# Designing a minibinder for a Parabacteroides DUF1232 protein

The target is a DUF1232 domain-containing protein from Parabacteroides. Its site is mostly helical, with aromatic and aliphatic side chains, an adjoining hydrophobic loop, and patches of both charges. Every structure and outcome here is computed, and none has been checked by experiment.

Target sequence: MNTNRIEDVPFEEVHEIEKYGTYYSDNRLWKKIERVAKKVGATVLLPVFTLYYMLQDDKVSLQHKAYIVGALGYFILPIDLIPDGILPVIGFTDDIAVMTLVLKLVKDSITPEIKARANQRVAEVMGTDNV

Starting binder, a helical protein of 91 residues: MSKFDEVIEKNRPLFKKLIAVIFSIKELFAKSPKFSESEKNIYKKIIARILSLIDSDLTPEEAREHLKEILREAKKLRKKLRKQLKKEEEQ

Computed backbone of the complex, before any changes:
């Protein structure tokens, strides 16, 4: 009997991530970016925009979008949990760890078009933030 | 391509569970400023172990044992934070 294909585990796992994805919104994302862009630079912004444009891509699966929404929500949450001293990127060590894991899990859905859009958006934000 | 990519592929369910727990922990910390430095230090150690695993040359099997330990610690922290938040909401 092949009951493992019923996706009980994937459904529960996706449902769990979607609970935390409700914190995500475009407005919250852009407000966070405006607040931190100069401090974090492309090291953090490029993963953020890569995830953002994957979320908008109709060919990216619902399961992958759940992880992406979760990772973006993680970035948006306004807390400083890890003091300096683990990594040189101050205040974003856990964001980098989490986004790295998610990007590796969804790697096959990252297209050259998504990468190009993300790079272009980083350049635009780095030129206009900090008023 | 990288050795860690193989670790991810052969341990995808554990990584998925770990990521979900980590998302929950950060949300719990965001809901209350009253969590102690002890809980934050536990979380810092969990993140440091994840970063070390990403940089490691471990086999998928060796990494799996570390992942199980990290997940166990993360679930324990999540449970502790949930309990503390529930007490705060009752006050």
């Amino acid at each position: 009997m092949n009951t493992n294909r019923i996706e009980d585990v994937p459904f529960e796992e996706v449902h769990e991530i979607e609970k935390y994805g409700t914190y995500y919104s475009d407005n919250r994302l852009w407000k966070k970016i405006e607040r931190v862009a100069k401090k974090v630079g492309a090291t953090v912004l490029l993963p953020v925009f890569t995830l953002y444009y994957m979320l908008q891509d109709d060919k990216v699966s619902l399961q992958h979008k759940a992880y992406i929404v979760g990772a973006l929500g993680y970035f948006i949450l306004p807390i400083d949990l890890i003091p300096d001293g683990i990594l040189p990127v101050i205040g974003f060590t856990d964001d980098i760890a989490v986004m790295t894991l998610v990007l590796k899990l969804v790697k096959d859905s990252i297209t050259p078009e998504i990468k190009a859009r993300a790079n272009q958006r980083v350049a635009e934000v780095m030129g206009t933030d900090n008023v | 391509m990288s050795k860690f990519d193989e670790v991810i592929e052969k341990n995808r369910p554990l990584f998925k569970k770990l990521i979900a727990v980590i998302f929950s922990i950060k949300e719990l910390f965001a809901k209350s400023p009253k969590f102690s430095e002890s809980e934050k230090n536990i979380y810092k150690k969990i993140i440091a172990r994840i970063l070390s695993l990403i940089d490691s040359d471990l086999t998928p099997e060796e990494a799996r044992e570390h992942l199980k330990e990290i997940l166990r610690e993360a679930k324990k922290l999540r449970k502790k934070l949930r309990k503390q938040l529930k007490k705060e909401e009752e006050q």

Each variant is made from the best design so far, the baseline, and compared with it.

## The centre of the site and its flanks

I47L, in binder helix 2, probably binds more loosely than the baseline, by prediction. Ile47 rests against the target's Ile82 and Asp94, while leucine keeps only Asp94, and binder Lys26 also loses touch with target Leu81. The two side chains are equal in size, so branching seems to matter. Ile47 stays.

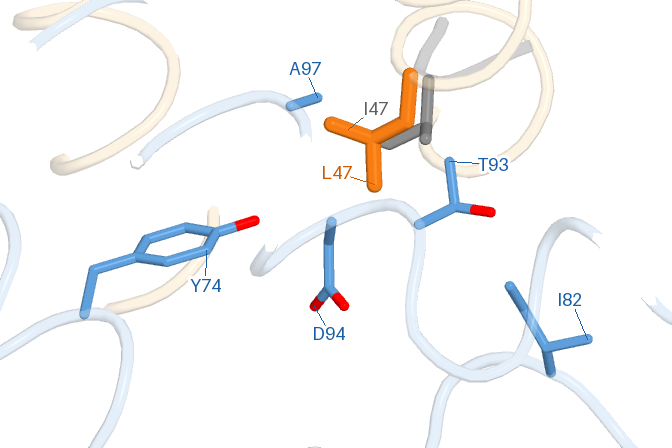
I47L near target Ile82 and Asp94, with the old side chain gray, the new one orange and target residues blue. These views use one predicted model apiece and draw its polar contacts as dashes; the description keeps to bonds found in a majority of the models.

The model says F23L/I50Q greatly weakens the interface. In binder helix 1, Phe23 lies over the target's Ile17, Gly70, Ala71, Tyr74 and Val98, while Ile50 in helix 2 meets target Leu101. The variant cannot be placed reliably and is dropped. A smaller side chain at 23 or a polar one at 50 could be responsible, and the pair doesn't separate them.

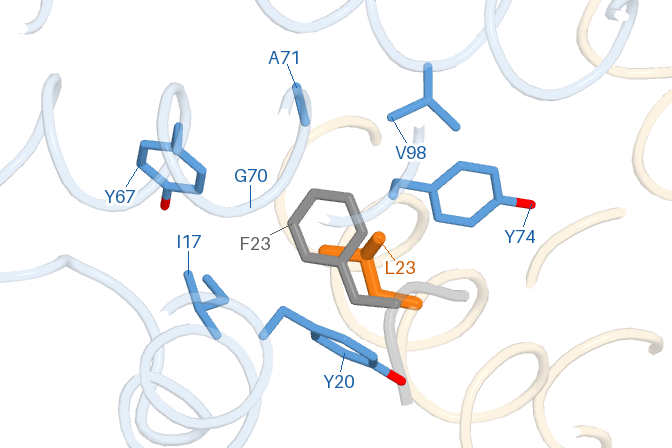
F23L among target Ile17, Gly70, Ala71, Tyr74 and Val98.

The K26L form is predicted to grip the target far less tightly. Lys26, in helix 1, makes salt bridges to the target's Asp94 and Asp95, hydrogen-bonds to the Tyr74 backbone, and lies along Tyr74, Leu77 and Leu81. Leucine offers only hydrocarbon, which probably explains why no dependable complex emerges. Lys26 stays.

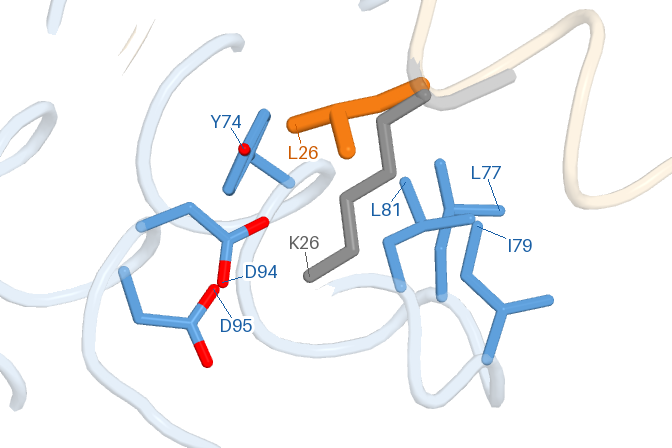
K26L laid onto the earlier design's pose, near target Tyr74, Asp94 and Asp95.

For I8D, predicted binding goes down. Ile8, early in helix 1, leans on target Lys104, but aspartate finds no lasting partner despite its complementary charge. Binder Phe4 loses target Leu101 and binder Asp5 loses its bridge to Lys104, and new contacts farther along the helix don't compensate. This lysine appears to serve position 8 as a packing surface, and Ile8 is kept.

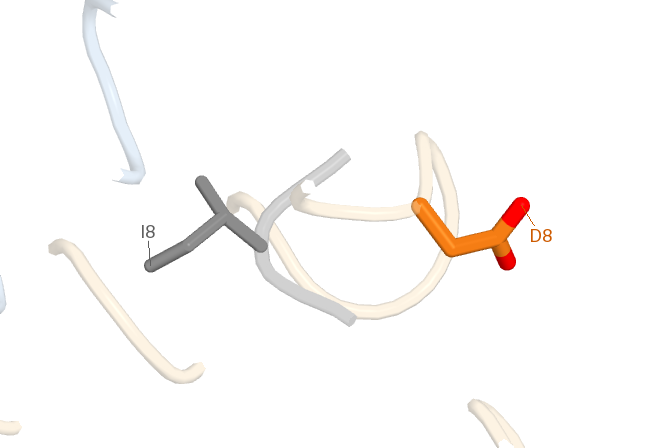
I8D with the old binder laid onto the new pose and no target residue close enough to draw.

As a variant of the baseline, K26Q is expected to be a much weaker binder. Glutamine can donate hydrogen bonds but cannot replace the salt bridges to target Asp94 and Asp95, and the binder's placement becomes uncertain. Polarity alone seems insufficient, so the baseline stands.

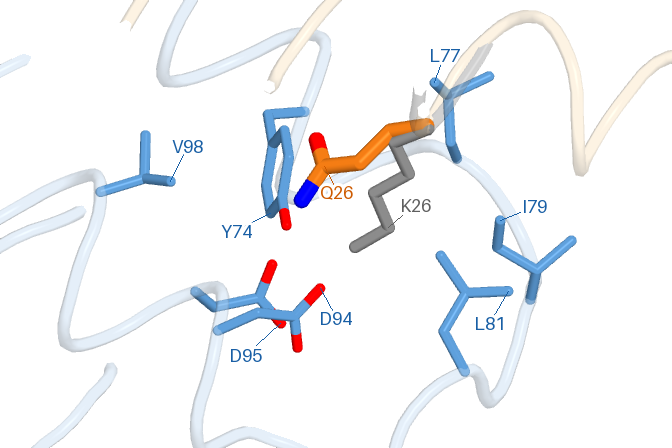
K26Q laid onto the earlier design's pose, near target Tyr74, Leu77, Asp94 and Asp95.

## Along binder helix 1

A20I is flagged by the prediction as probably tighter than the baseline. Ala20 only grazes the target's Glu16, Ile17 and Tyr20, whereas isoleucine settles against Glu16 and Ile17, plausibly filling spare room. Binder Ile8 also gains target Leu105. Binder Lys26 loses target Leu81, as it did with I47L, so that loss need not be costly. A20I joins the baseline.

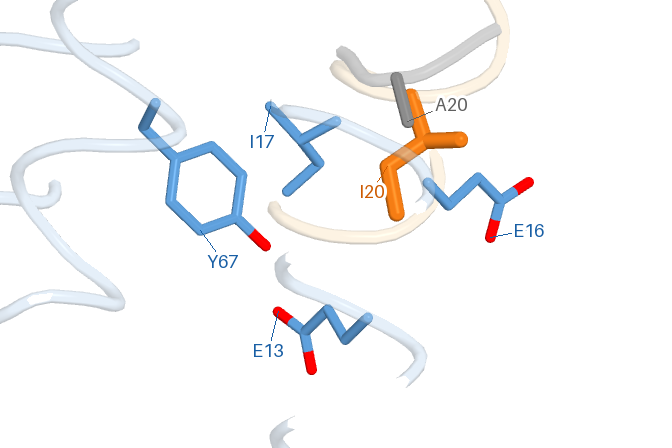
A20I beside target Glu13, Glu16, Ile17 and Tyr67.

According to the model, D5E/K26E severely weakens the interface. Binder Asp5 pairs with target Lys104 and Lys107, and binder Lys26 with the two aspartates, but the variant has no trustworthy bound arrangement and is dropped. Repulsion of Glu26 by target Asp94 and Asp95 would fit the other mutations at 26, though D5E's share is unknown.

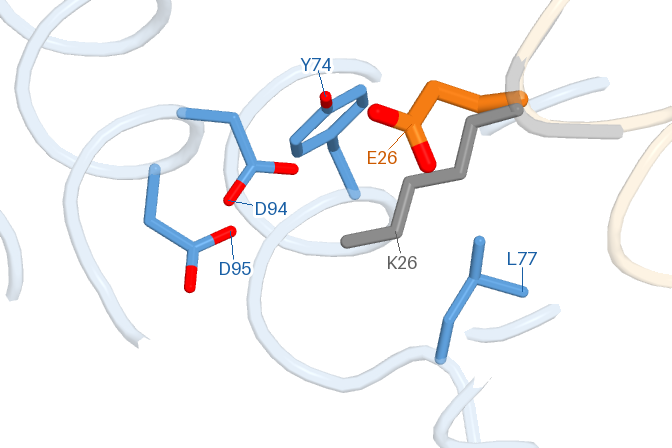
K26E laid onto the earlier design's pose, near target Tyr74, Leu77, Asp94 and Asp95.

The F23S binder has a far looser predicted grip. Target Gly70 and Ala71 carry little bulk, leaving room for the Phe23 ring among Ile17, Tyr20, Tyr74 and Val98. Serine presumably leaves that space empty, and no convincing complex forms. Changing this position alone is enough for a large loss, so Phe23 stays.

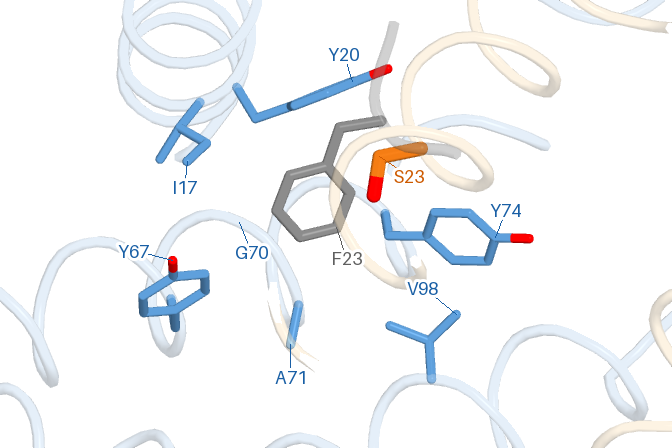
F23S among target Tyr20, Gly70, Ala71, Tyr74 and Val98.

With D5N, computed binding heads downward. Asparagine still touches target Lys107 and hydrogen-bonds to Lys104, but both of Asp5's salt bridges disappear. A new contact between binder Leu51 and target Leu87 doesn't make up for it. The shape hardly changes, which points to charge as the useful feature. Asp5 is retained.

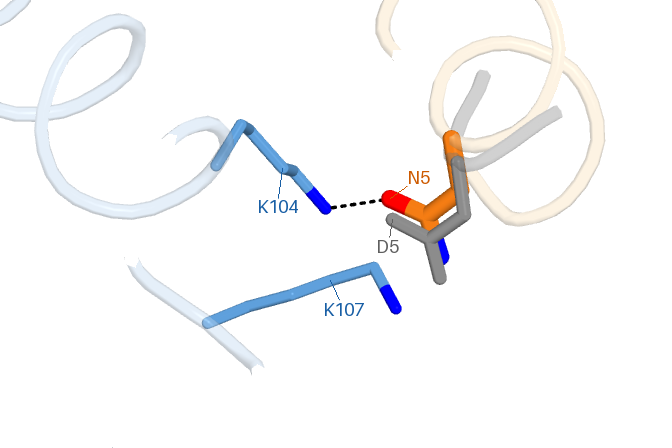
D5N beside target Lys104 and Lys107.

## Hydrophobic surfaces and their rim

Relative to the baseline, I54N is a weaker binder in the model. Ile54, in helix 2, covers the target's Thr100 and Leu101, while asparagine merely brushes Lys104. Binder Asp5, Ile8 and Ile47 also lose some packing. An amide is probably a poor match for this largely nonpolar patch, and Ile54 stays.

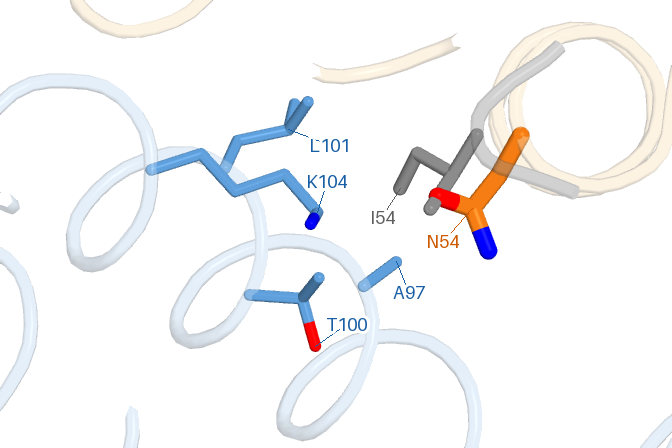
I54N near target Ala97, Thr100, Leu101 and Lys104.

E27F/F29L is probably indistinguishable from the baseline in predicted binding. Late in helix 1, Phe27 keeps glutamate's contact with target Tyr20 and adds Lys19, while Leu29 only skims Ile79 and Leu81, the latter being Phe29's packing partner. Binder Arg82 gains a salt bridge to target Glu16, and binder Ile8 loses target Leu105. Gains and losses may cancel, or both positions may be tolerant. Neither mutation is kept.

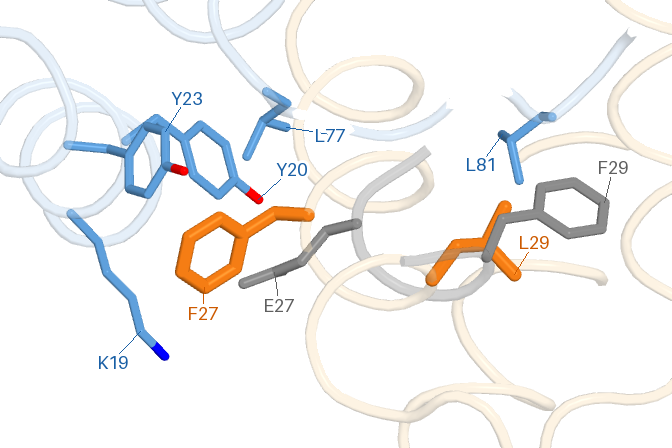
E27F/F29L near target Lys19, Tyr20, Tyr23 and Leu81.

The model has F23E weakening the interface drastically. It swaps the ring lying over target Gly70, Ala71 and Val98 for a carboxylate, and the binder no longer docks with any certainty. Burying a charge there is likely expensive, on top of the lost packing. The baseline keeps Phe23.

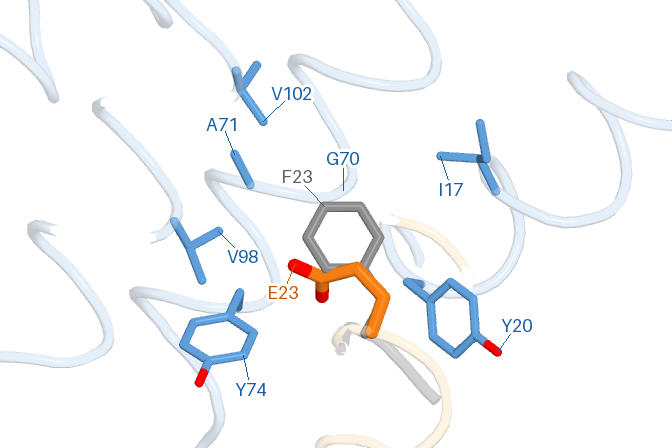
F23E laid onto the earlier design's pose, among target Gly70, Ala71, Tyr74 and Val98.

The L18V form is expected to hold the target less tightly. Leu18, in helix 1, only just reaches target Leu101. Valine makes no consistent contact, while binder Pro13 picks up target Glu7. These contacts don't really explain the loss, although valine's lower helix propensity might contribute. Leu18 stays.

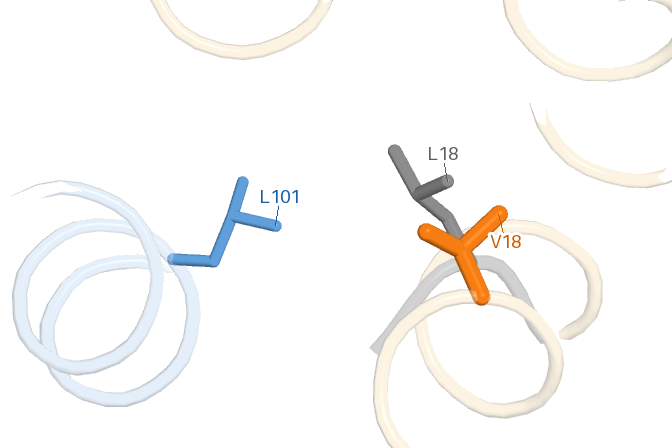
L18V beside target Leu101.

## The charged edge and the target's loop

For E9D/I22M, the predicted direction of binding is upward. In helix 1, Glu9 sits near the like-charged target Asp108, whereas the shorter Asp9 pairs with Lys107, a bridge that binder Asp5 gives up. Met22 makes only glancing contact with target Tyr74 and Val98, where Ile22 rested on Tyr74. Binder Tyr43 also gains packing and a hydrogen bond with target Asp94. Better charge matching is a plausible reason, but neither mutation is tested alone. Both enter the baseline.

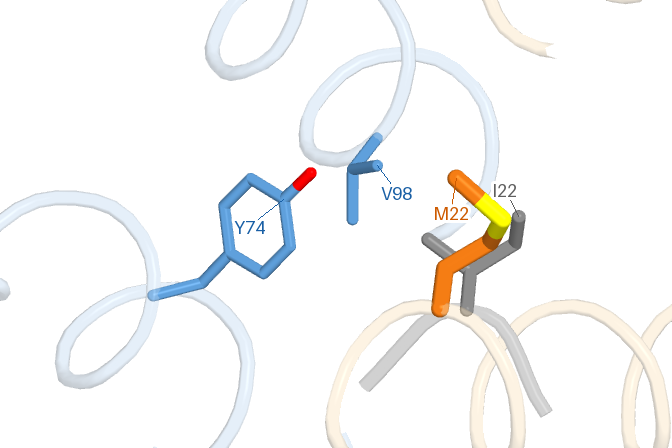
I22M beside target Tyr74 and Val98.

As a variant of this baseline, K44Q is predicted to bind about equally well. Lys44, in helix 2, touches Ile82 in the target's loop, and glutamine has no persistent partner. That suggests the lysine's contact contributes little. The mutation is not carried forward.

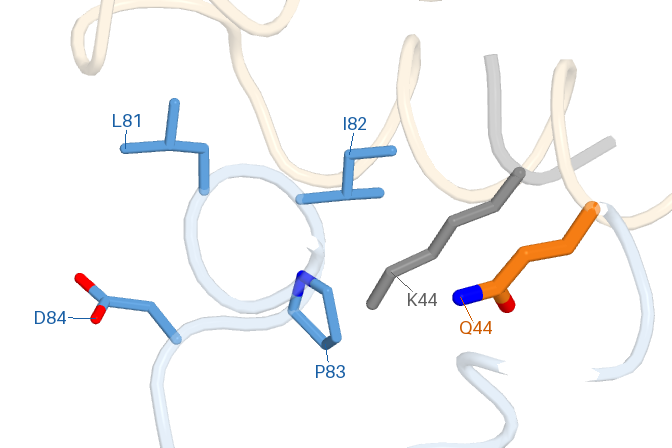
K44Q near target Leu81, Ile82, Pro83 and Asp84.

K44R comes out of the model as probably tighter than the baseline. In place of lysine's contact with target Ile82, arginine hydrogen-bonds to the Leu81 backbone and lies against Pro83. Binder Lys40 also comes to rest on Leu81. Since lysine and glutamine fare alike, the gain likely reflects arginine's reach and hydrogen-bonding geometry more than charge alone. K44R is kept.

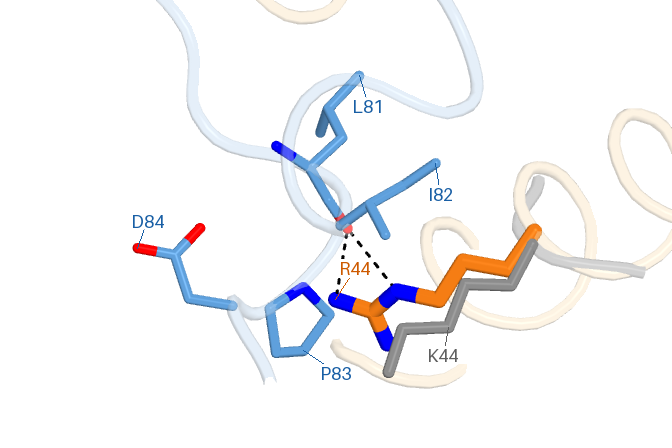
K44R near target Leu81, Ile82, Pro83 and Asp84.

## The whole interface

The best design is E9D/A20I/I22M/K44R. It is predicted to bind far better than the starting design, and its interface is modelled with confidence.

Final sequence: MSKFDEVIDKNRPLFKKLIIVMFSIKELFAKSPKFSESEKNIYRKIIARILSLIDSDLTPEEAREHLKEILREAKKLRKKLRKQLKKEEEQ

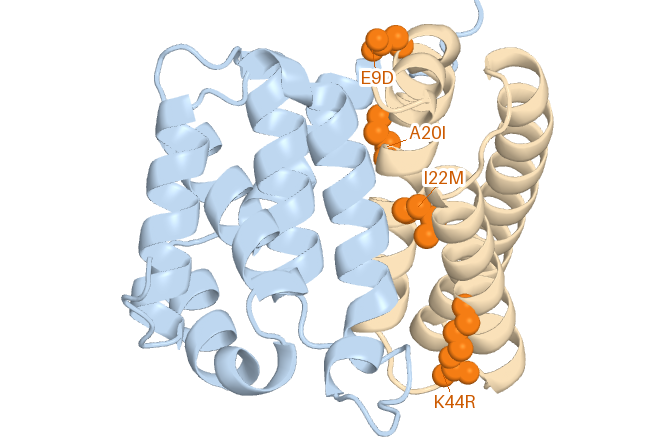
The whole final complex, with the target pale blue, the binder pale orange and side chains that differ from the start as orange spheres.

The predictions favor two anchors in binder helix 1. Phe23 supplies a large hydrophobic ring over target Gly70 and Ala71, and Lys26 delivers a positive charge to target Asp94 and Asp95. Around them, isoleucine suits binder positions 8, 20, 47 and 54, where it packs against hydrophobic residues or the carbon portions of polar ones.

At the edges, the predictions favor an acidic residue at binder position 5, facing target Lys104 and Lys107, and arginine at 44, reaching the backbone of the target's loop. Binder Asp9 and Met22 are supported only as a pair.

The mutations to avoid most are a small polar or acidic residue at 23 and loss of the positive charge at 26. The predictions also disfavor polar replacements at 8 and 54, neutralizing Asp5, and even the conservative-looking I47L and L18V.